Designing a minibinder for DNA polymerase III subunit chi

The target is the chi subunit of DNA polymerase III, the enzyme that copies bacterial chromosomes, here from Pseudomonadota. Its site combines helices and loops, with acidic side chains lying near nonpolar and aromatic ones.

Target sequence: MSKSPLEIRFYHLITTPLEKALPKLLEKIIAQGRRVLILTDSEEQTESLAIQLWTYHPNAFLPHGTHKDGHEKEQPIFLTSLEENPNDAEILIVLNGKHPKFIETFKQVFYVFEDMESTKKTSAAELWENYQSKPYLLSYWMQKSDGSWEKTKEKTS

Starting binder, 91 residues: MTEEEIEKMNVDELLKEIKKLMKEIADLAKKLDKEIRMEFYHGILSLKSEVQLAMMRYGDDDPKMRRIMKRVVREYLKMKKEAEEKVKEAQ

Predicted complex (target, then binder):
Amino acid sequence: MSKSPLEIRFYHLITTPLEKALPKLLEKIIAQGRRVLILTDSEEQTESLAIQLWTYHPNAFLPHGTHKDGHEKEQPIFLTSLEENPNDAEILIVLNGKHPKFIETFKQVFYVFEDMESTKKTSAAELWENYQSKPYLLSYWMQKSDGSWEKTKEKTS
Amino acid sequence: MTEEEIEKMNVDELLKEIKKLMKEIADLAKKLDKEIRMEFYHGILSLKSEVQLAMMRYGDDDPKMRRIMKRVVREYLKMKKEAEEKVKEAQ
């Protein structure tokens, strides 16, 4: 029995900034009991986001780790700028707009980027085309002006 | 905020104060050069790590929880004063 194909989603943010969209996505994933790795642009983004994940809402609790925290296997959410998987995550969130070499070790991959990030937007279009020849399930989601999501294209086979 | 005020806070109040201080320090640090800003971010996350570990290990009524959180509030208050001084020097 072959493994399920890798699912890749592109989340193109229009109206919601990353720092507001990311915690909501993580809340849904954690509610499902799944573990997430977040691949960032830089050490600075890693640490800034880690602070934001603790401070975005006074009543929220999203336990997460970076290399500073240790206890990697206990972290449901792990943030890093390096291609590593210390918390054995099955979901990868890619914020740096680049194809990670270890992409096939995950069950789901989400490319998340803001419309104003023109380099990442261009890279997403190139990745979409490059992935057409792969046995991946693809979908591209654009945020509408009212904040809801619309699937604008997909590859189901 | 006074030491007396800290000693009277329960776990919920302490956690909200911790989150408020984390944000205030991070916002101050954004006004500073990258090297100094990253030092503040590292400090914020080190203390947050202690609180998060306590929350994953202890119940709210465990005296270790309140003790850790009060210490972290004191450390963040010190860090906030340091950040404020650095911002003033940079302006």

The binder meets the site with its second and third helices. All structures and changes in binding here come from computation, not experiment. Every replacement is in the binder, and each variant is compared with the working design, the best so far.

1. What does H to R at position 42, in helix 3, do? Result: The variant is a poorer predicted binder and is dropped. Histidine hydrogen-bonds to target E47 and rests against K68. Arginine forms salt bridges with target E43 and E47 but brings positive charge close to K68, a repulsion that may outweigh them.

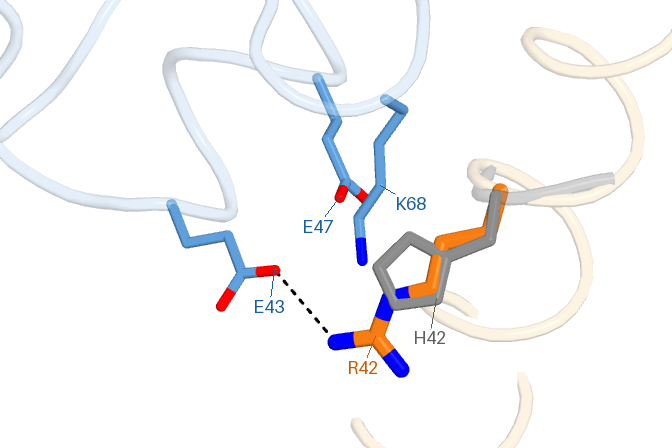
H to R at position 42 beside target E43, E47 and K68, with the old side chain gray, the new one orange and target residues blue. Here and below, any dashes link polar atoms that lie close in one sampled model; the text counts only contacts that most of the models share.

2. How does L to F at position 15, in helix 2, fare? Result: It is predicted to improve binding and enters the working design. Leucine touches target W54, while phenylalanine also reaches F61, plausibly covering this aromatic patch more fully. Binder K16 gains a hydrogen bond to target N59, though binder Q52 and M55 lose contact with target F61 and W54, respectively.

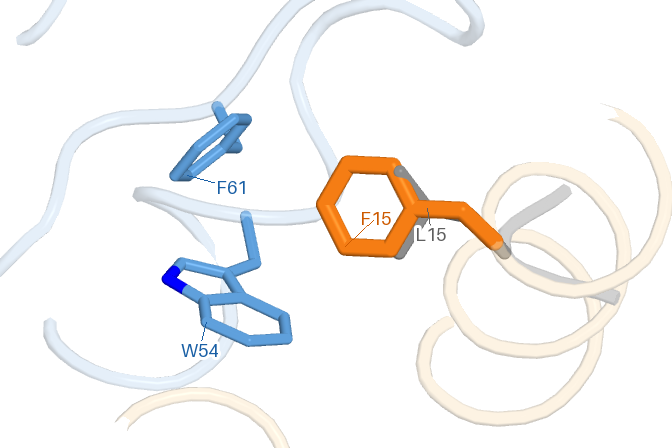
L to F at position 15, with target W54 and F61.

3. What follows from L to A at position 45, in helix 3? Result: The variant scores far below the working design. Leucine sits against target E47, A50 and I51, whereas alanine only grazes E47 and D69. Binder K48 and S49 also lose hydrogen bonds. Shortening the side chain probably leaves a nonpolar gap in the interface.

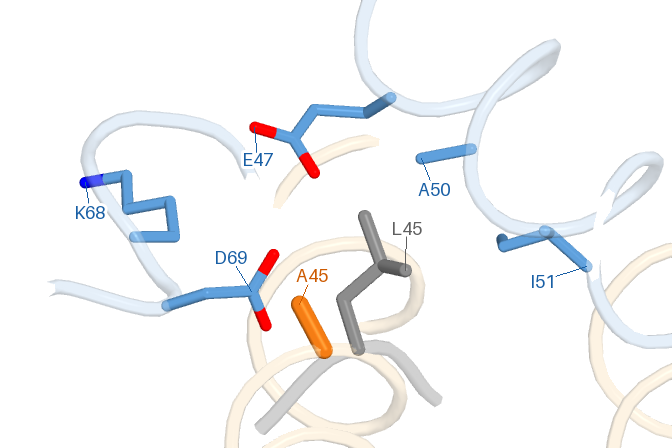
L to A at position 45, with target E47, A50, I51, K68 and D69.

4. What about R to Y at position 37 with K to R at position 48, both in helix 3? Result: The pair is predicted to weaken binding greatly. Beforehand, binder R37 forms a salt bridge with target E44, and binder K48 engages target W54, H64 and D69. The variant cannot be placed reliably on the target, so its contacts and each replacement's share remain unknown.

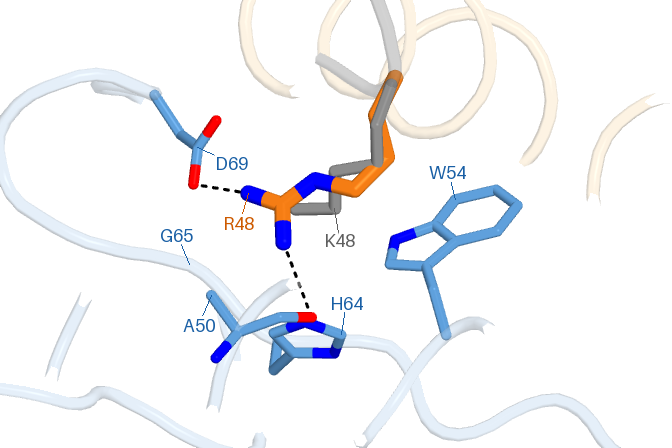
K to R at position 48, with target A50, W54, H64, G65 and D69.

5. What happens with S to H at position 49, in helix 3? Result: Predicted binding is essentially unchanged, so serine stays. Serine hydrogen-bonds to target D69, while histidine leans on that residue and bonds to its backbone. Binder K48 loses its salt bridge with D69, and the gains and losses appear to cancel.

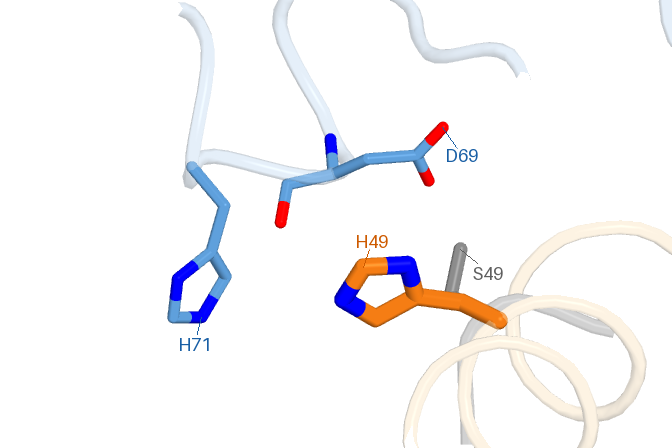
S to H at position 49, with target D69 and H71.

6. How does I to Y at position 44, in helix 3, compare? Result: It is expected to hurt binding badly. Isoleucine makes a nonpolar contact with target I51. Tyrosine's larger ring and polar tip may not fit there, although the variant's placement is too uncertain to confirm this.

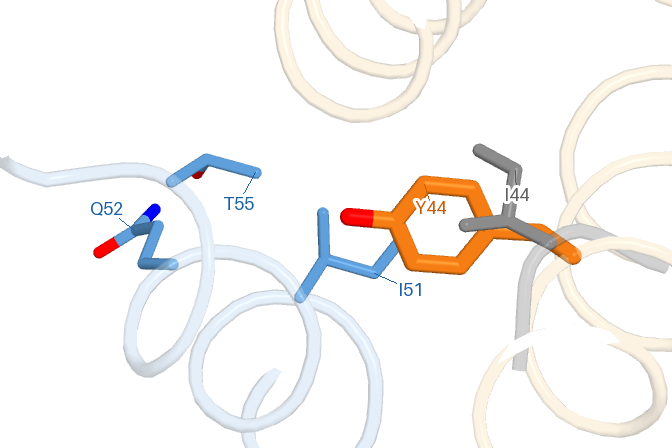
I to Y at position 44, laid onto the earlier design's pose, with target I51, Q52 and T55.

7. What comes of H to D at position 42 with L to W at position 53, both in helix 3? Result: This is a better predicted binder, and both replacements are kept. Where histidine simply touches target K68, aspartate forms a salt bridge with it, despite the like charge of target E47 nearby. Tryptophan retains leucine's contact with target H71 and extends to E74. Charge pairing and broader coverage could each contribute.

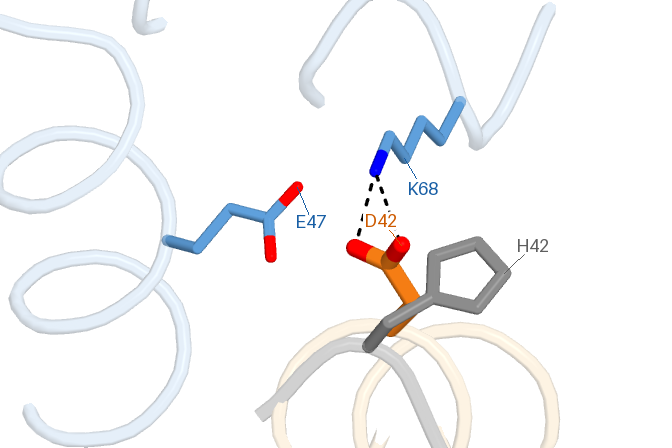
H to D at position 42, with target E47 and K68.

8. What is the effect of K to N at position 16, K to A at position 48 and M to L at position 65? Result: Together they are predicted to strengthen binding, and all are carried forward. Asparagine settles against target P58, which the old lysine only brushes. Alanine keeps contact with target W54 but gives up lysine's hydrogen bonds to H64 and salt bridge with D69. Position 65, in helix 4, has no lasting target contact either way. Binder K19 gains a hydrogen bond to the backbone of target W54. Burying a lysine can cost more than its bonds repay, but no replacement can be credited alone.

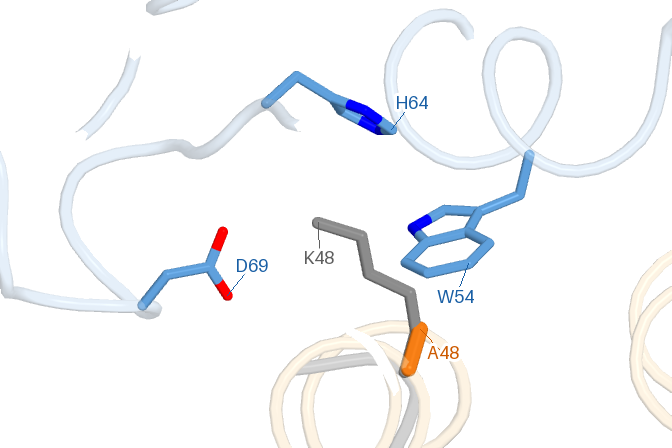
K to A at position 48, with target W54, H64 and D69.

9. How do D to K at position 42, I to L at position 44 and V to A at position 51 fare? Result: The variant is a much poorer predicted binder. Lysine loses the salt bridge with target K68 and hardly reaches E47. Leucine keeps isoleucine's contact with target I51, and alanine, like valine, only skims target W54. Charge reversal is the most visible suspect, though the other replacements may matter.

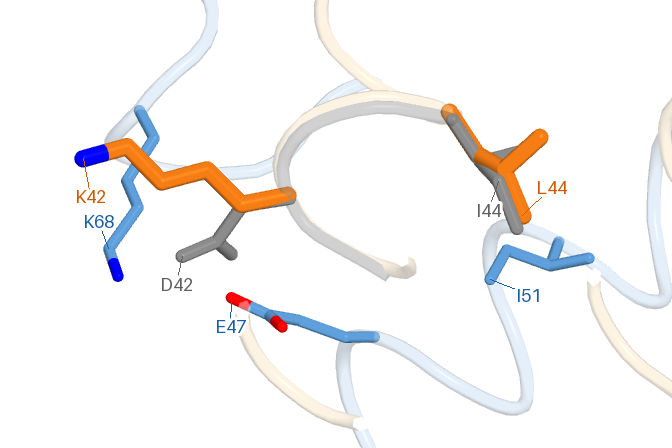
D to K at position 42 and I to L at position 44, with target E47, I51 and K68.

10. What does L to E at position 45 do? Result: It is predicted to impair binding severely. Leucine's contacts with target A50 and I51 vanish, and glutamate puts negative charge near target E47 and D69. Together with the alanine variant, this suggests a need for nonpolar bulk here.

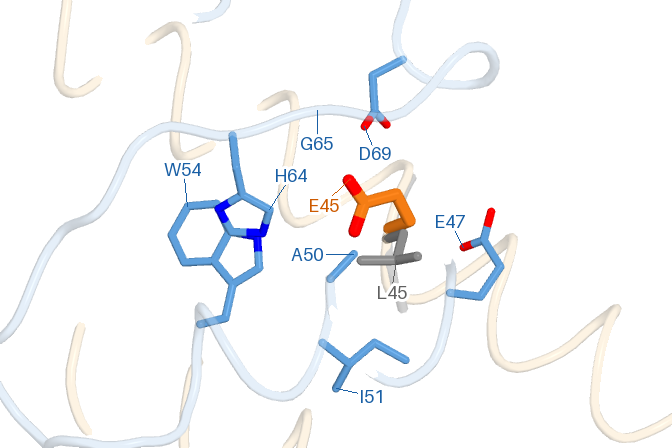
L to E at position 45, with target E47, A50, I51, W54, H64, G65 and D69.

11. What follows from M to D at position 38, D to G at position 42 and A to N at position 48? Result: This combination scores far below the working design and yields no trustworthy arrangement. Methionine, in helix 3, lies along target E43, E44 and E47, where aspartate would probably be repelled. Glycine cannot pair with target K68 and may loosen the helix, while asparagine adds polarity where alanine meets target W54. These explanations remain untested individually.

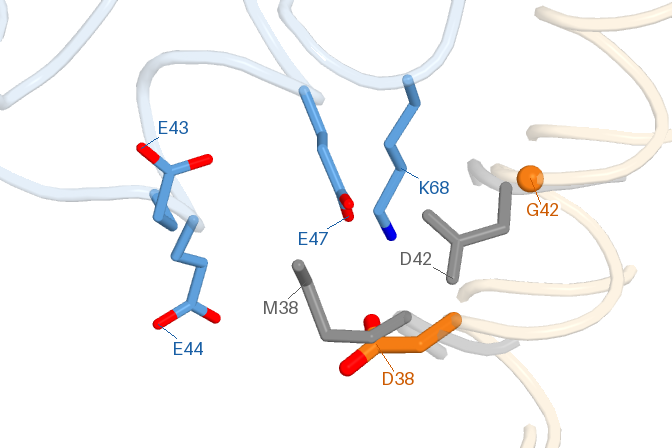
M to D at position 38 and D to G at position 42, with target E43, E44, E47 and K68.

12. What about F to Y at position 15 with R to S at position 37? Result: The pair is expected to hurt binding considerably. Tyrosine keeps contact with target W54 and hydrogen-bonds to the backbone of A60, but loses F61. Serine gives up arginine's salt bridge with target E44, although binder K34 forms one instead. The new bonds apparently fail to compensate, and either replacement could be responsible.

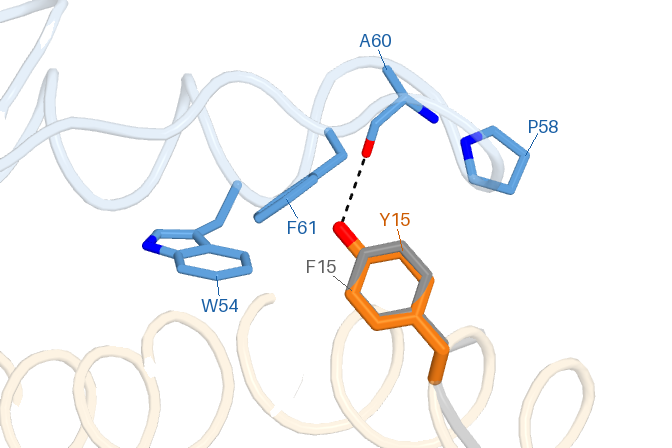
F to Y at position 15, with target W54, P58, A60 and F61.

13. What happens with N to L at position 16, D to N at position 42 and A to D at position 48? Result: Binding is predicted to weaken sharply. Leucine preserves the contact with target P58, but asparagine at 42 loses the salt bridge with target K68. Aspartate at 48 hydrogen-bonds to target W54 yet sits near the like-charged D69, and binder Q52 loses contact with target F61 and P63. Both changes of charge plausibly contribute.

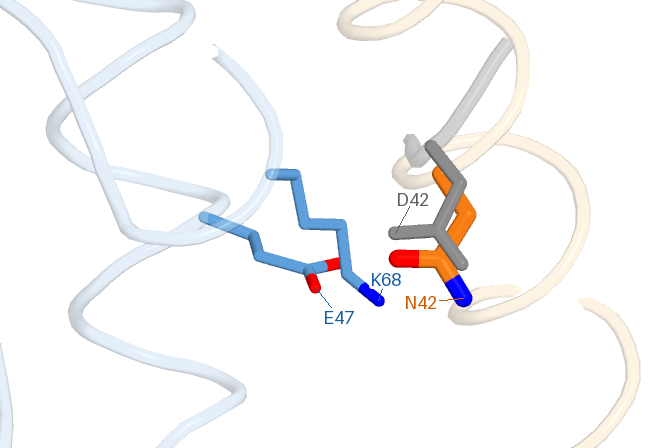
D to N at position 42, with target E47 and K68.

14. How does D to E at position 42 compare? Result: It scores about level with the working design, which keeps aspartate. The longer glutamate preserves the salt bridge with target K68 while approaching the acidic E43 as well as E47. Charge seems to matter more here than exact length.

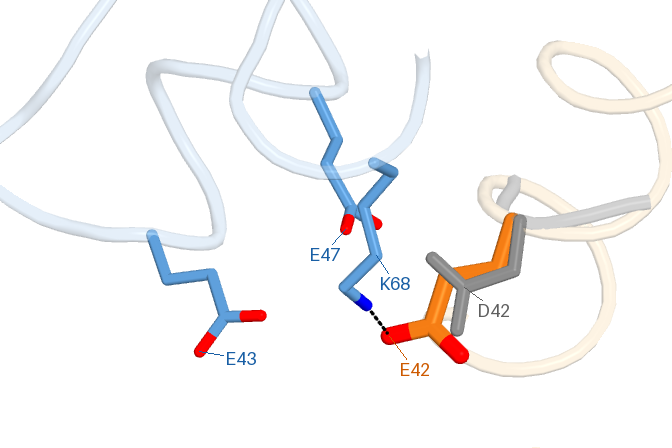
D to E at position 42, with target E43, E47 and K68.

15. What comes of F to G at position 15, K to E at position 19 and Q to M at position 52? Result: The variant is a far poorer predicted binder. Glycine abandons target W54 and F61. Lysine, in helix 2, hydrogen-bonds to the target backbone at W54, H57, P58 and A60, whereas glutamate cannot donate such bonds and merely touches P58. Methionine loses glutamine's hydrogen bonds to target Q75 and the H64 backbone. Any of these losses could matter.

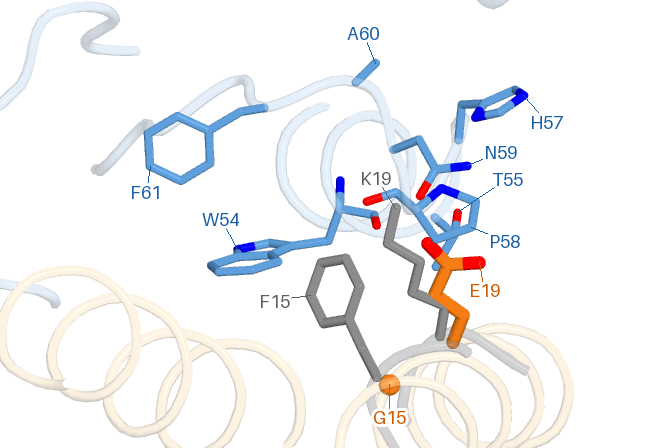
K to E at position 19 and F to G at position 15, with target W54, T55, H57, P58, N59, A60 and F61.

16. What is the effect of K to F at position 19 with R to N at position 37? Result: They are predicted to impair binding greatly, and the modelled placement is unreliable. Phenylalanine cannot supply lysine's hydrogen bonds to the target backbone, and neutral asparagine cannot form arginine's salt bridge with target E44. Losing either may unsettle the complex.

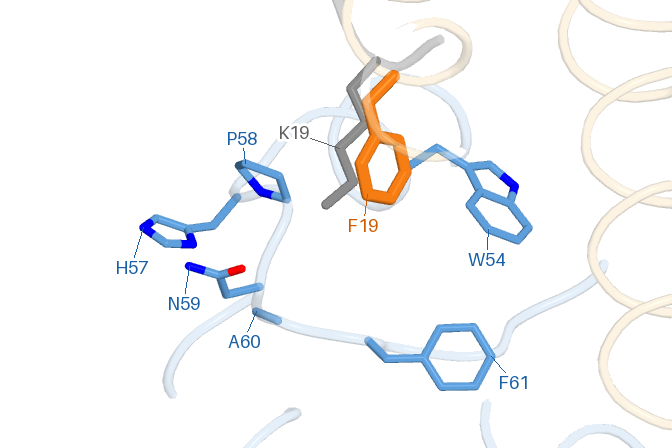
K to F at position 19, with target W54, H57, P58, N59, A60 and F61.

The best design overall is variant 8, which carries F15, N16, D42, A48, W53 and L65. It is a far better predicted binder than the start, with a confidently modelled interface.

Final binder: MTEEEIEKMNVDELFNEIKKLMKEIADLAKKLDKEIRMEFYDGILSLASEVQWAMMRYGDDDPKLRRIMKRVVREYLKMKKEAEEKVKEAQ

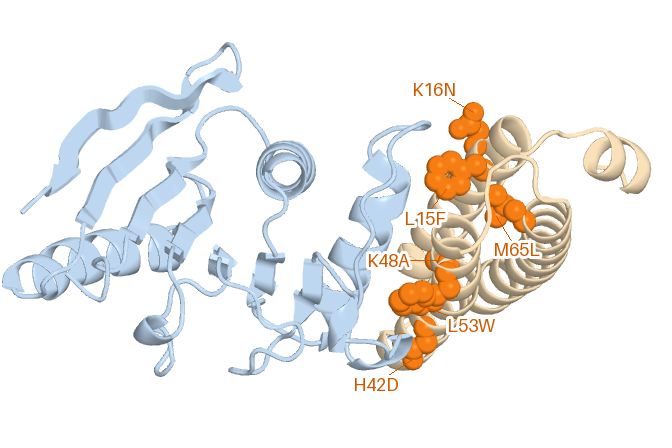
The final complex, with the target pale blue, the binder pale orange and side chains that differ from the start as orange spheres.

For this target, the predictions favor nonpolar coverage surrounded by well-placed polar groups. The clearest preferences are binder F15 against target W54 and F61, L45 against target A50 and I51, and I44 against target I51. Binder M38 and Y41 extend this surface along the target helix.

With evidence mostly from combined replacements, the predictions also favor an acid at binder position 42 for target K68, K19 for the backbone around target P58, R37 for target E44, and Q52 for target H64 and Q75. A small A48 beside target W54 and a broad W53 against target H71 and E74 complete the favored pattern, while position 49 accepts serine or histidine.

They argue against shrinking or charging position 45, putting tyrosine at 44 and placing positive charge at 42. Acids at 19, 38 and 48 are also suspect, though none is tested alone.